The target was the acyl carrier protein AcpXL: MTATFDKVADIIAETSEIDRATITPESHTIDDLGIDSLDFLDIVFAIDKEFGIKIPLEKWTQEVNEGKVSTEEYFVLKNLCAKIDELKAAKA

The starting binder was a nanobody, numbered sequentially along its chain: QVQLVESGGGLVQAGGSLRLSCAASGSISIIDSMGWYRQAPGKQRELVAAINTKGKTRYGDFVKGRFTISRGNAKNTVYLQMNSLSVEDTAVYYCAALSLSPDQGLGYYWGQGTQVTVSS

Predicted complex (target, then binder):
Amino acid sequence: MTATFDKVADIIAETSEIDRATITPESHTIDDLGIDSLDFLDIVFAIDKEFGIKIPLEKWTQEVNEGKVSTEEYFVLKNLCAKIDELKAAKA
Amino acid sequence: QVQLVESGGGLVQAGGSLRLSCAASGSISIIDSMGWYRQAPGKQRELVAAINTKGKTRYGDFVKGRFTISRGNAKNTVYLQMNSLSVEDTAVYYCAALSLSPDQGLGYYWGQGTQVTVSS
Repeated sequence: MTATFDKVADIIAETSEIDRATITPESHTIDDLGIDSLDFLDIVFAIDKEFGIKIPLEKWTQEVNEGKVSTEEYFVLKNLCAKIDELKAAKA
Repeated sequence: QVQLVESGGGLVQAGGSLRLSCAASGSISIIDSMGWYRQAPGKQRELVAAINTKGKTRYGDFVKGRFTISRGNAKNTVYLQMNSLSVEDTAVYYCAALSLSPDQGLGYYWGQGTQVTVSS
């Protein structure tokens, strides 16, 4: 889909030892890729480093718990990448 | 609800060792990782070590082989062996339990923290 997706997919494959070829923009990190909480934290840290951003995990978790956002907005890769692009733009 | 109880913190001389313990209770079946974070005054909370239910471990870069996380026989207890401590390790150490689910996303559960103070 985008350069952001390609970088995120590479990070996921490297961090979680998942076959890069199976990762698509439609992949759900939990349901499709089987990522656990420890792998997810490593992926988030690598994304922060790669893009020079800070993913606000506590805020995202709160929004999900309050019903303001579905988990798909953070865990389906095309949506995660859109959030990353938003964070990049806000930082700049 | 998940409750976490830490023990083992305290005052130690530089070069010394401490062993932290944490026991989880309550709705522990949702937890897929446990670990330790630390926070020094004026700094952000940072990962020290974590371990998942399969025994995979992660360590913060500053650990450099000095600390070892392990699990007890039950998946609700973790230990942190801290060796070769230096003044830079002085912080409040928090036990953490983590869950990741398609319904609720990432969940953090925190203990109240235990102070580790390393004197020179």

All structures and binding effects described here were predicted by computation rather than measured.

## Round 1: Asp32 and Tyr108

The binder received serine in place of Asp32 in CDR1 and phenylalanine in place of Tyr108 in CDR3. Asp32 had hydrogen-bonded to the side chain and backbone of target Ser37, while Tyr108 only grazed target Leu41 and Leu57.

Relative to the starting design, predicted affinity was lowered. No reliable model of the complex emerged, but serine may have been too short to keep the aspartate's hydrogen bonds. The starting design remained the current lead.

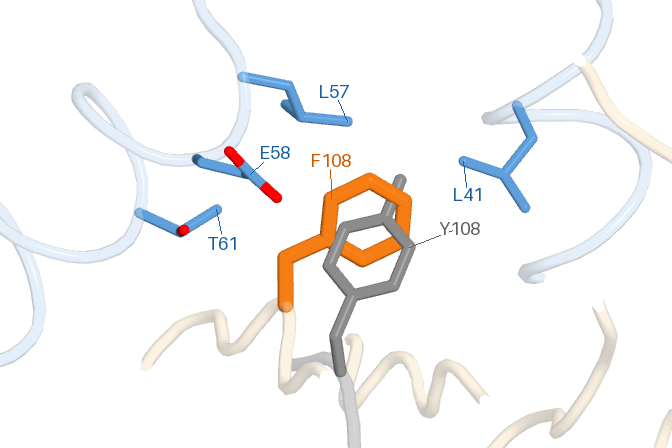
Phenylalanine (orange) in place of binder Tyr108 (gray), with target Leu41, Leu57, Glu58 and Thr61 (blue). Dashes in these pictures mark polar contacts in a single prediction; a bond that most other predictions lack is treated as absent in the text.

## Round 2: Gly107

The next swap put isoleucine in place of Gly107, a CDR3 residue with no lasting contact with the target.

Carrying it, the binder formed a stronger predicted interaction, and this variant became the current lead. Ile107 made no lasting contact either, while binder Arg58 and Leu106 lost their packing against target Leu38 and Leu57, respectively. The contacts did not explain the gain, although replacing a flexible glycine may have steadied the loop.

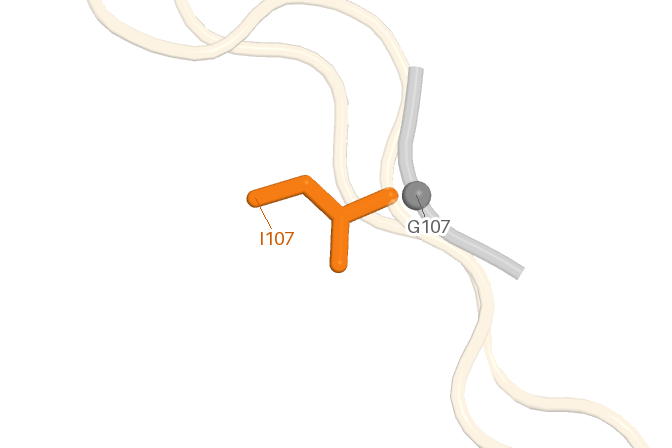
Isoleucine in place of binder Gly107, with no target residue near enough to draw.

## Round 3: Ser33 and Leu106

Arginine in place of Ser33 in CDR1 was paired with glycine in place of Leu106 in CDR3. Ser33 had hydrogen-bonded to target Ser37 and the backbone of target Leu38. Leu106 had rested against target Ser37 and Phe40, its backbone hydrogen-bonded to target Thr61.

Once both swaps were made, the binder was predicted to bind far more loosely, and neither was kept. No dependable structure was obtained. Arginine may have crowded a tight site, and glycine removed a nonpolar side chain, so either could have been responsible.

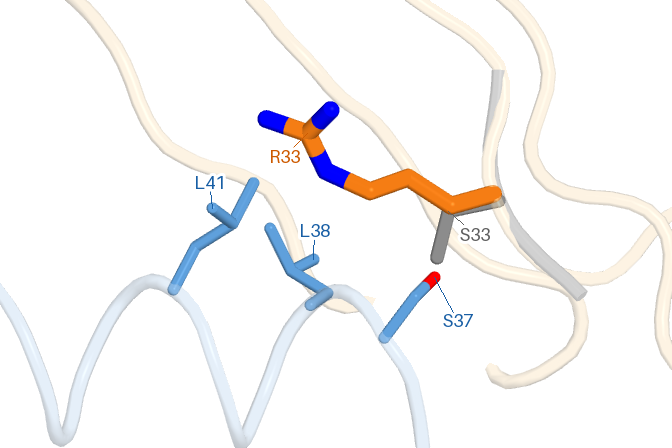
Arginine in place of binder Ser33, overlaid on the earlier design's pose, with target Ser37, Leu38 and Leu41.

## Round 4: Asp32

Tyrosine was tried in place of binder Asp32, which lay against target Asp36 and Ser37 and hydrogen-bonded to the latter.

Given this swap, the binder was expected to bind far worse, and the current lead stood. The variant could not be placed on the target with confidence. A bulky ring probably could not reproduce the close hydrogen bonding of a compact carboxylate.

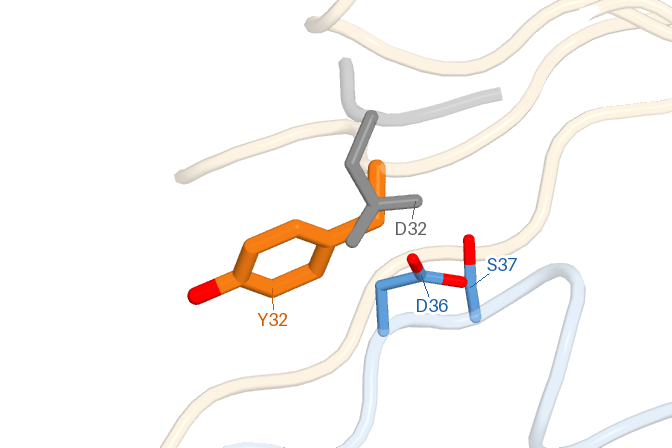
Tyrosine in place of binder Asp32, with target Asp36 and Ser37.

## Round 5: Arg58 and Tyr108

This round combined asparagine in place of Arg58 in CDR2 with arginine in place of Tyr108 in CDR3. Arg58 had formed a salt bridge with target Asp42, and Tyr108 had brushed target Leu41.

Predicted affinity was neither appreciably raised nor lowered, so the current lead stayed. Asn58 hydrogen-bonded to target Asp42, perhaps compensating for the salt bridge, and Arg108 just reached target Glu58. Binder Leu98 and Leu106 lost their packing against target Leu41 and Phe40, respectively.

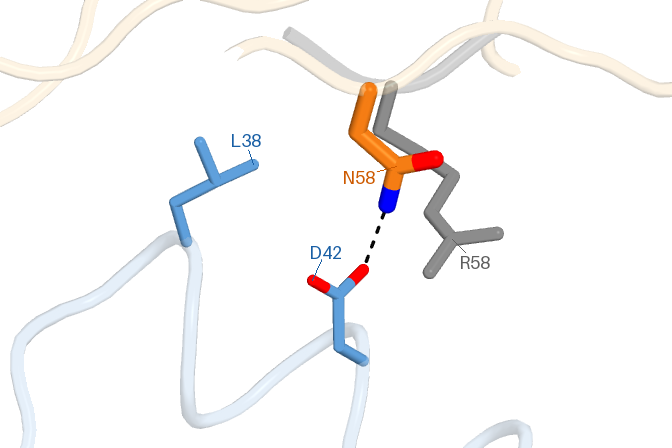
Asparagine in place of binder Arg58, with target Leu38 and Asp42.

## Round 6: Ala50

Threonine was introduced in place of Ala50, a CDR2 residue in faint contact with target Leu38.

Carrying threonine, the binder formed a predicted interaction that roughly matched that of the current lead, which was retained. Thr50 still only grazed Leu38, and binder Leu98 lost its packing against target Leu41. The position apparently had room for a slightly larger side chain.

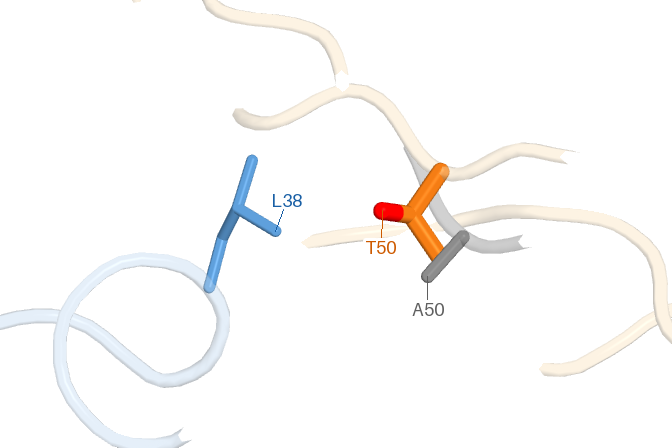
Threonine in place of binder Ala50, with target Leu38.

## Round 7: Ala50 again

Valine was then tried in place of binder Ala50, at the same faint contact with target Leu38.

Once valine was in place, the binder was predicted to bind much as before, and the swap was not kept. Val50 did settle against Leu38, but binder Leu100 lost its packing with target Phe75. One nonpolar contact may have offset the other.

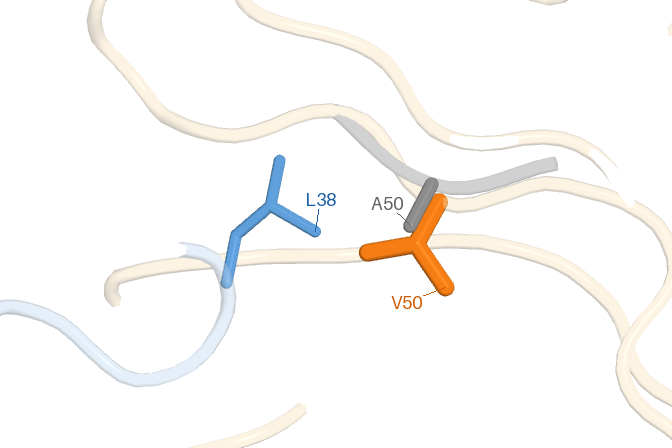
Valine in place of binder Ala50, with target Leu38.

## Round 8: Asp32 and Leu98

The binder received lysine in place of Asp32 and isoleucine in place of Leu98 in CDR3. Asp32 had hydrogen-bonded to target Ser37, and Leu98 had lain against target Ser37 and Leu41.

Given this pair, the binder was expected to bind far worse, and both swaps were dropped. No trustworthy pose was found. The effects could not be separated, although every variant lacking Asp32 had fared poorly, which cast suspicion on the long, oppositely charged lysine.

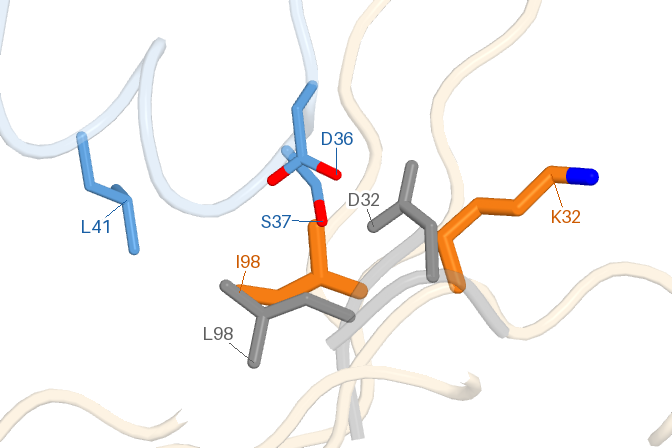
Lysine and isoleucine in place of binder Asp32 and Leu98, with target Asp36, Ser37 and Leu41.

## Round 9: Tyr108

Phenylalanine in place of binder Tyr108 was now tested alone, removing the hydroxyl from a residue that skimmed target Leu41.

Relative to the current lead, predicted affinity was essentially unchanged, and tyrosine stayed. Phe108 made no persistent contact with the target. This suggested that the loss in round 1 came from replacing Asp32, although that earlier binder lacked Ile107.

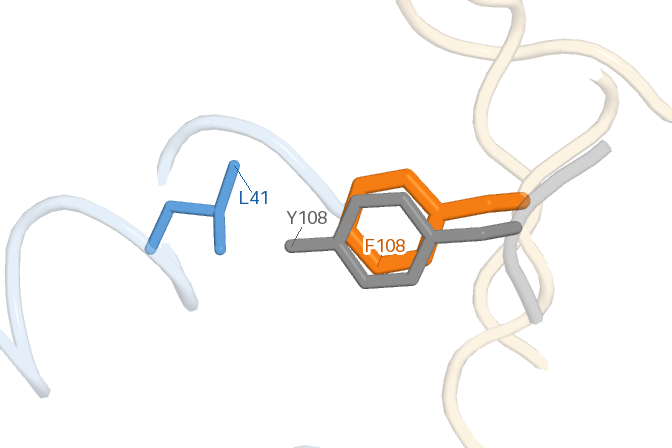
Phenylalanine in place of binder Tyr108, with target Leu41.

## Round 10: Ile51

Methionine went in place of Ile51, a CDR2 residue that lightly touched target Leu38.

Carrying methionine, the binder about matched the current lead in predicted strength and did not replace it. Met51 touched Leu38 just as lightly, so one nonpolar side chain seemed able to stand in for the other.

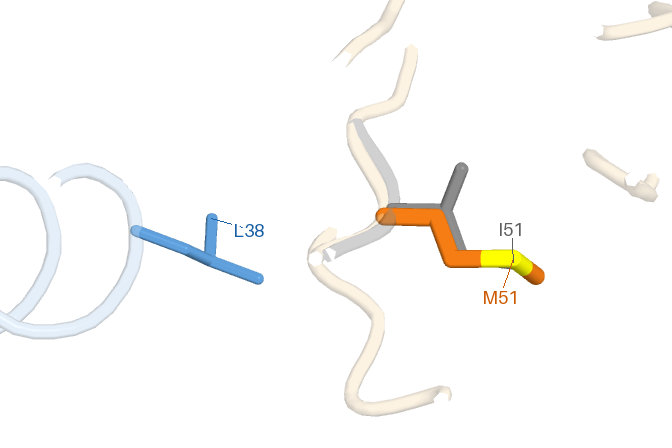
Methionine in place of binder Ile51, with target Leu38.

## Round 11: Ala50 and Gly105

Tyrosine in place of binder Ala50 was combined with glutamine in place of Gly105 in CDR3. Ala50 had grazed target Leu38, and Gly105 had grazed target Thr71 and Phe75.

Once both were introduced, the binder was predicted to bind far more loosely, and the pair was discarded. The complex could not be modelled reliably. Tyrosine may have overfilled a space that accepted threonine and valine, or glutamine may have distorted the loop.

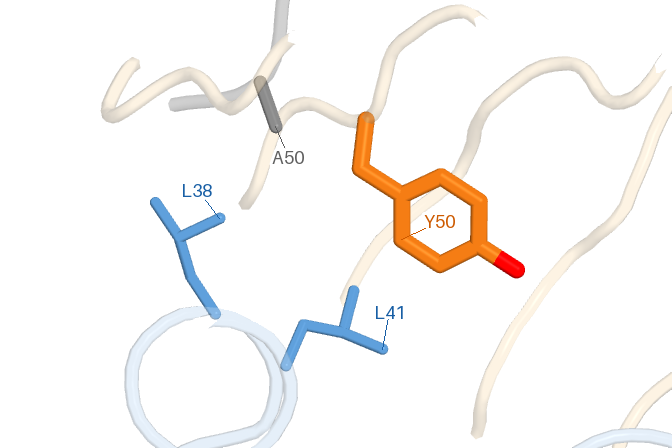
Tyrosine in place of binder Ala50, with target Leu38 and Leu41.

## Round 12: Asn52

Isoleucine was put in place of Asn52 in CDR2, which hydrogen-bonded to target Asp36 and leaned on target Leu38.

Given isoleucine, the binder was expected to bind far worse, so asparagine stayed. No convincing pose emerged. Isoleucine's side chain cannot donate a hydrogen bond, and it probably left the target's carboxylate facing a nonpolar surface.

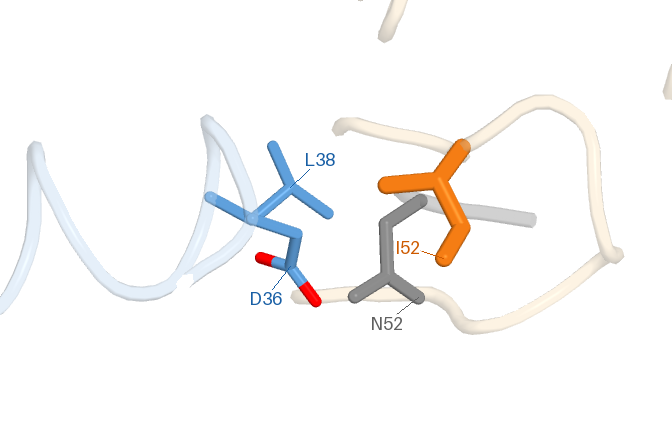
Isoleucine in place of binder Asn52, with target Asp36 and Leu38.

## Round 13: Leu100

Tryptophan was tried in place of Leu100 in CDR3, which nestled among target Ile30, Ile35, Asp36, Ser37, Phe40 and Phe75.

Relative to the current lead, predicted affinity was lowered, and leucine was kept. Trp100 preserved most of the packing and hydrogen-bonded to the backbone of target Ile35, while binder Arg58 gained packing against target Leu38 and Asp42. However, binder Leu106 lost its hold on target Ser37 and Phe40, binder Ser33 lost its bond to target Leu38, and binder Asp32 sat near the like-charged target Asp36. The large ring seemed to fit at its neighbors' expense.

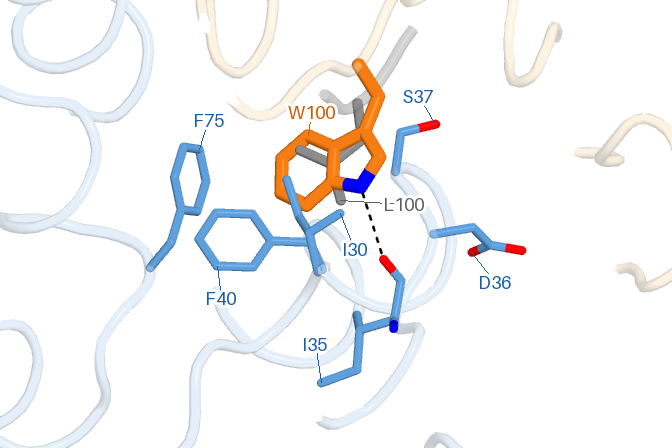
Tryptophan in place of binder Leu100, with target Ile30, Ile35, Asp36, Ser37, Phe40 and Phe75.

## Round 14: Lys54 and Arg58

CDR2 received arginine in place of Lys54 and tyrosine in place of Arg58. Lys54 had only just reached target Asp36, whereas Arg58 had formed a salt bridge with target Asp42.

Carrying both swaps, the binder formed a stronger predicted interaction and became the current lead. Arg54 made salt bridges with target Asp36 and Asp39, and Tyr58 lay against target Phe45, although binder Ser33 lost its bond to the backbone of target Leu38. Arginine's broad charged group suits clustered carboxylates, and aromatic rings pack well together, so either swap could have helped.

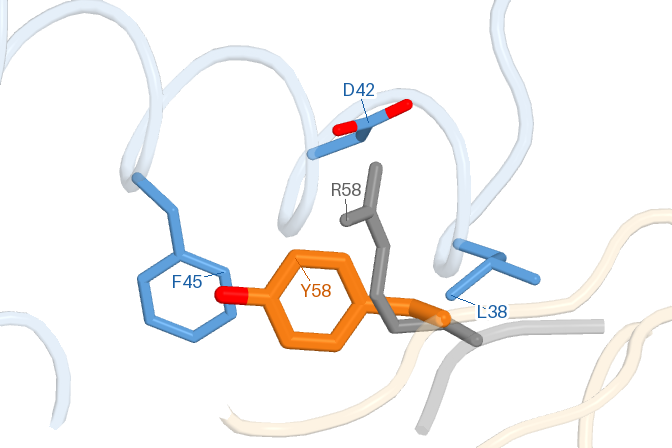
Tyrosine in place of binder Arg58, with target Leu38, Asp42 and Phe45.

## Round 15: Ile51

Proline went in place of binder Ile51, still in marginal contact with target Leu38.

Once proline was installed, the binder was predicted to bind far more loosely, and the swap was dropped. There was no reliable pose to inspect. Since methionine had been tolerated, the likely cause was proline's constrained backbone, which could have displaced the adjacent binder Asn52.

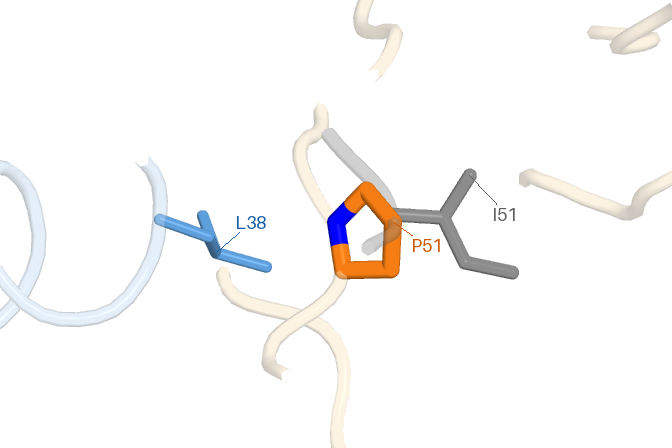
Proline in place of binder Ile51, overlaid on the earlier design's pose, with target Leu38.

## Round 16: Ser33 and Arg54

The binder received tryptophan in place of Ser33 and lysine in place of Arg54. Ser33 had hydrogen-bonded to target Ser37, and Arg54 had paired with target Asp36 and Asp39.

Given these swaps, the binder was expected to bind far worse, and the current lead stood. Its placement on the target was uncertain. Earlier leads had tolerated Lys54, so crowding by tryptophan was the likelier main cause, though it was not tested alone.

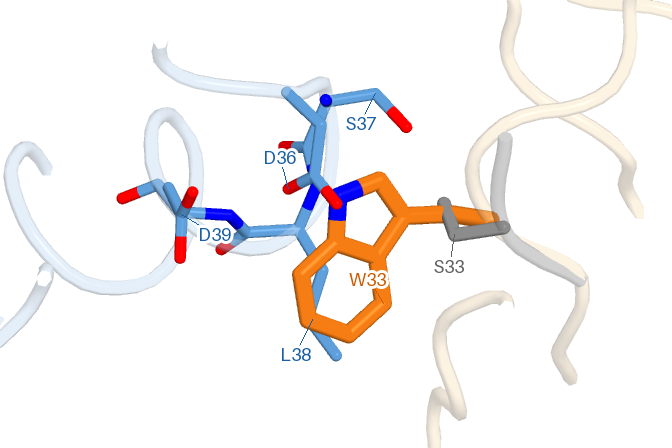
Tryptophan in place of binder Ser33, overlaid on the earlier design's pose, with target Asp36, Ser37, Leu38 and Asp39.

## Round 17: Ser101

Tyrosine was introduced in place of Ser101, a CDR3 residue that brushed target Ile30.

Relative to the current lead, predicted affinity was lowered, and serine stayed. Tyr101 still only brushed Ile30. Binder Leu100 lost its packing against target Phe75, and binder Leu106 traded target Phe40 for Leu41, suggesting that the ring shifted the loop away from the target's aromatic residues.

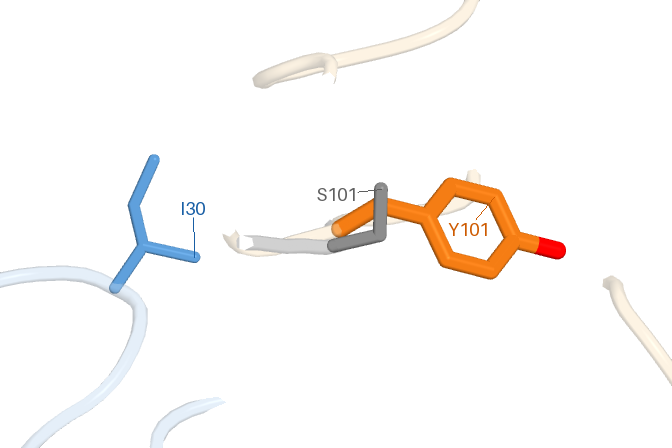
Tyrosine in place of binder Ser101, with target Ile30.

## Round 18: Leu98 and Pro102

CDR3 received methionine in place of Leu98 and alanine in place of Pro102. Leu98 had rested on target Ser37 and Leu41. Pro102 had rested on target Ile30 and Asp31, its backbone hydrogen-bonded to target Thr71.

Carrying this pair, the binder formed a stronger predicted interaction and became the current lead. Met98 only grazed Ser37 and Leu41, Ala102 kept just the backbone bond, and binder Asp32 came near the like-charged target Asp36. These contacts did not account for the gain, and neither swap could be credited alone.

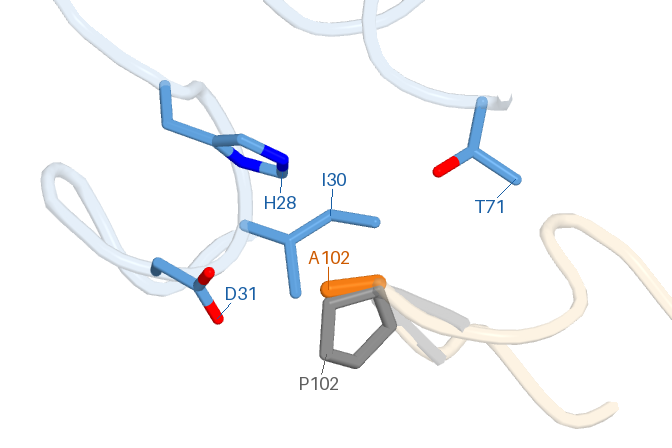
Alanine in place of binder Pro102, with target His28, Ile30, Asp31 and Thr71.

## Round 19: Ile28 and Ser33

Threonine was put in place of both Ile28 and Ser33 in CDR1. Ile28 had made no consistent target contact, while Ser33 had hydrogen-bonded to target Ser37.

Once these swaps were made, the binder was predicted to bind about as before, and neither was kept. Thr28 remained uninvolved, while Thr33 exchanged the Ser37 bond for packing against target Leu38 and a hydrogen bond to its backbone. Binder Met98 and the Leu100 backbone gained contacts with target Ser37, but Leu100 lost its packing against target Phe40. The changes apparently balanced.

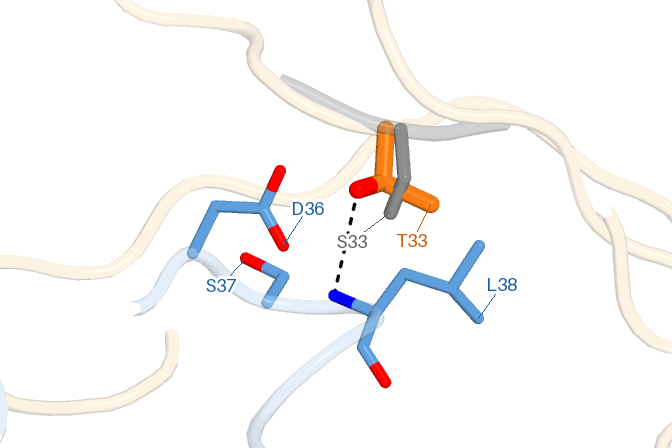
Threonine in place of binder Ser33, with target Asp36, Ser37 and Leu38.

## The final design

The best design overall was the lead from round 18: QVQLVESGGGLVQAGGSLRLSCAASGSISIIDSMGWYRQAPGKQRELVAAINTRGKTYYGDFVKGRFTISRGNAKNTVYLQMNSLSVEDTAVYYCAAMSLSADQGLIYYWGQGTQVTVSS

It differed from the start by Arg54, Tyr58, Met98, Ala102 and Ile107. It was predicted to bind far better than the starting design, and its interface was modelled with moderate confidence.

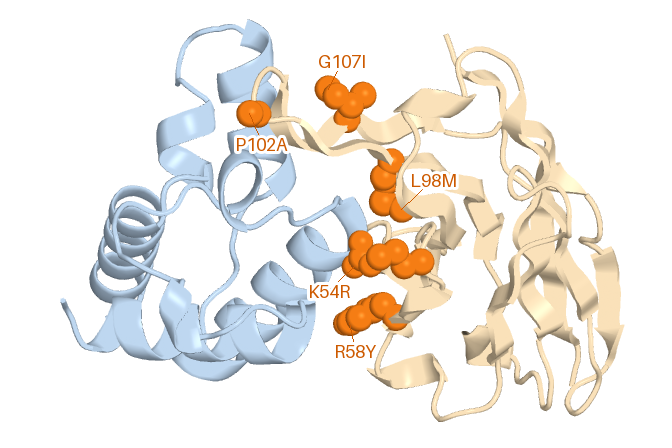
The final complex, with the target pale blue, the binder pale orange and side chains that differ from the start as orange spheres.

## What AcpXL wanted from a binder

The predictions favored compact polar side chains facing target Asp36, Ser37 and Leu38: aspartate at binder position 32, serine or threonine at 33, and asparagine at 52. Nearby, binder Arg54 and Lys56 supplied positive charge for the acidic patch of target Asp36, Asp39 and Asp42, while framework Asp61 paired with target Lys49.

Nonpolar contacts completed the modelled interface. Binder Leu100 sat among target Ile30, Ile35, Phe40 and Phe75, supported by binder Leu106, and the backbone of binder position 102 bonded to target Thr71. Binder Tyr58 and framework Leu47 covered target Phe45.

Binder positions 50, 51 and 108 tolerated conservative swaps without gain. The predictions disfavored replacing Asp32, a nonpolar side chain at 52, proline at 51 and large rings at 100 or 101. Bulk at 33 or 50, glutamine at 105 and glycine at 106 also appeared unfavorable, although each was tested only alongside another swap.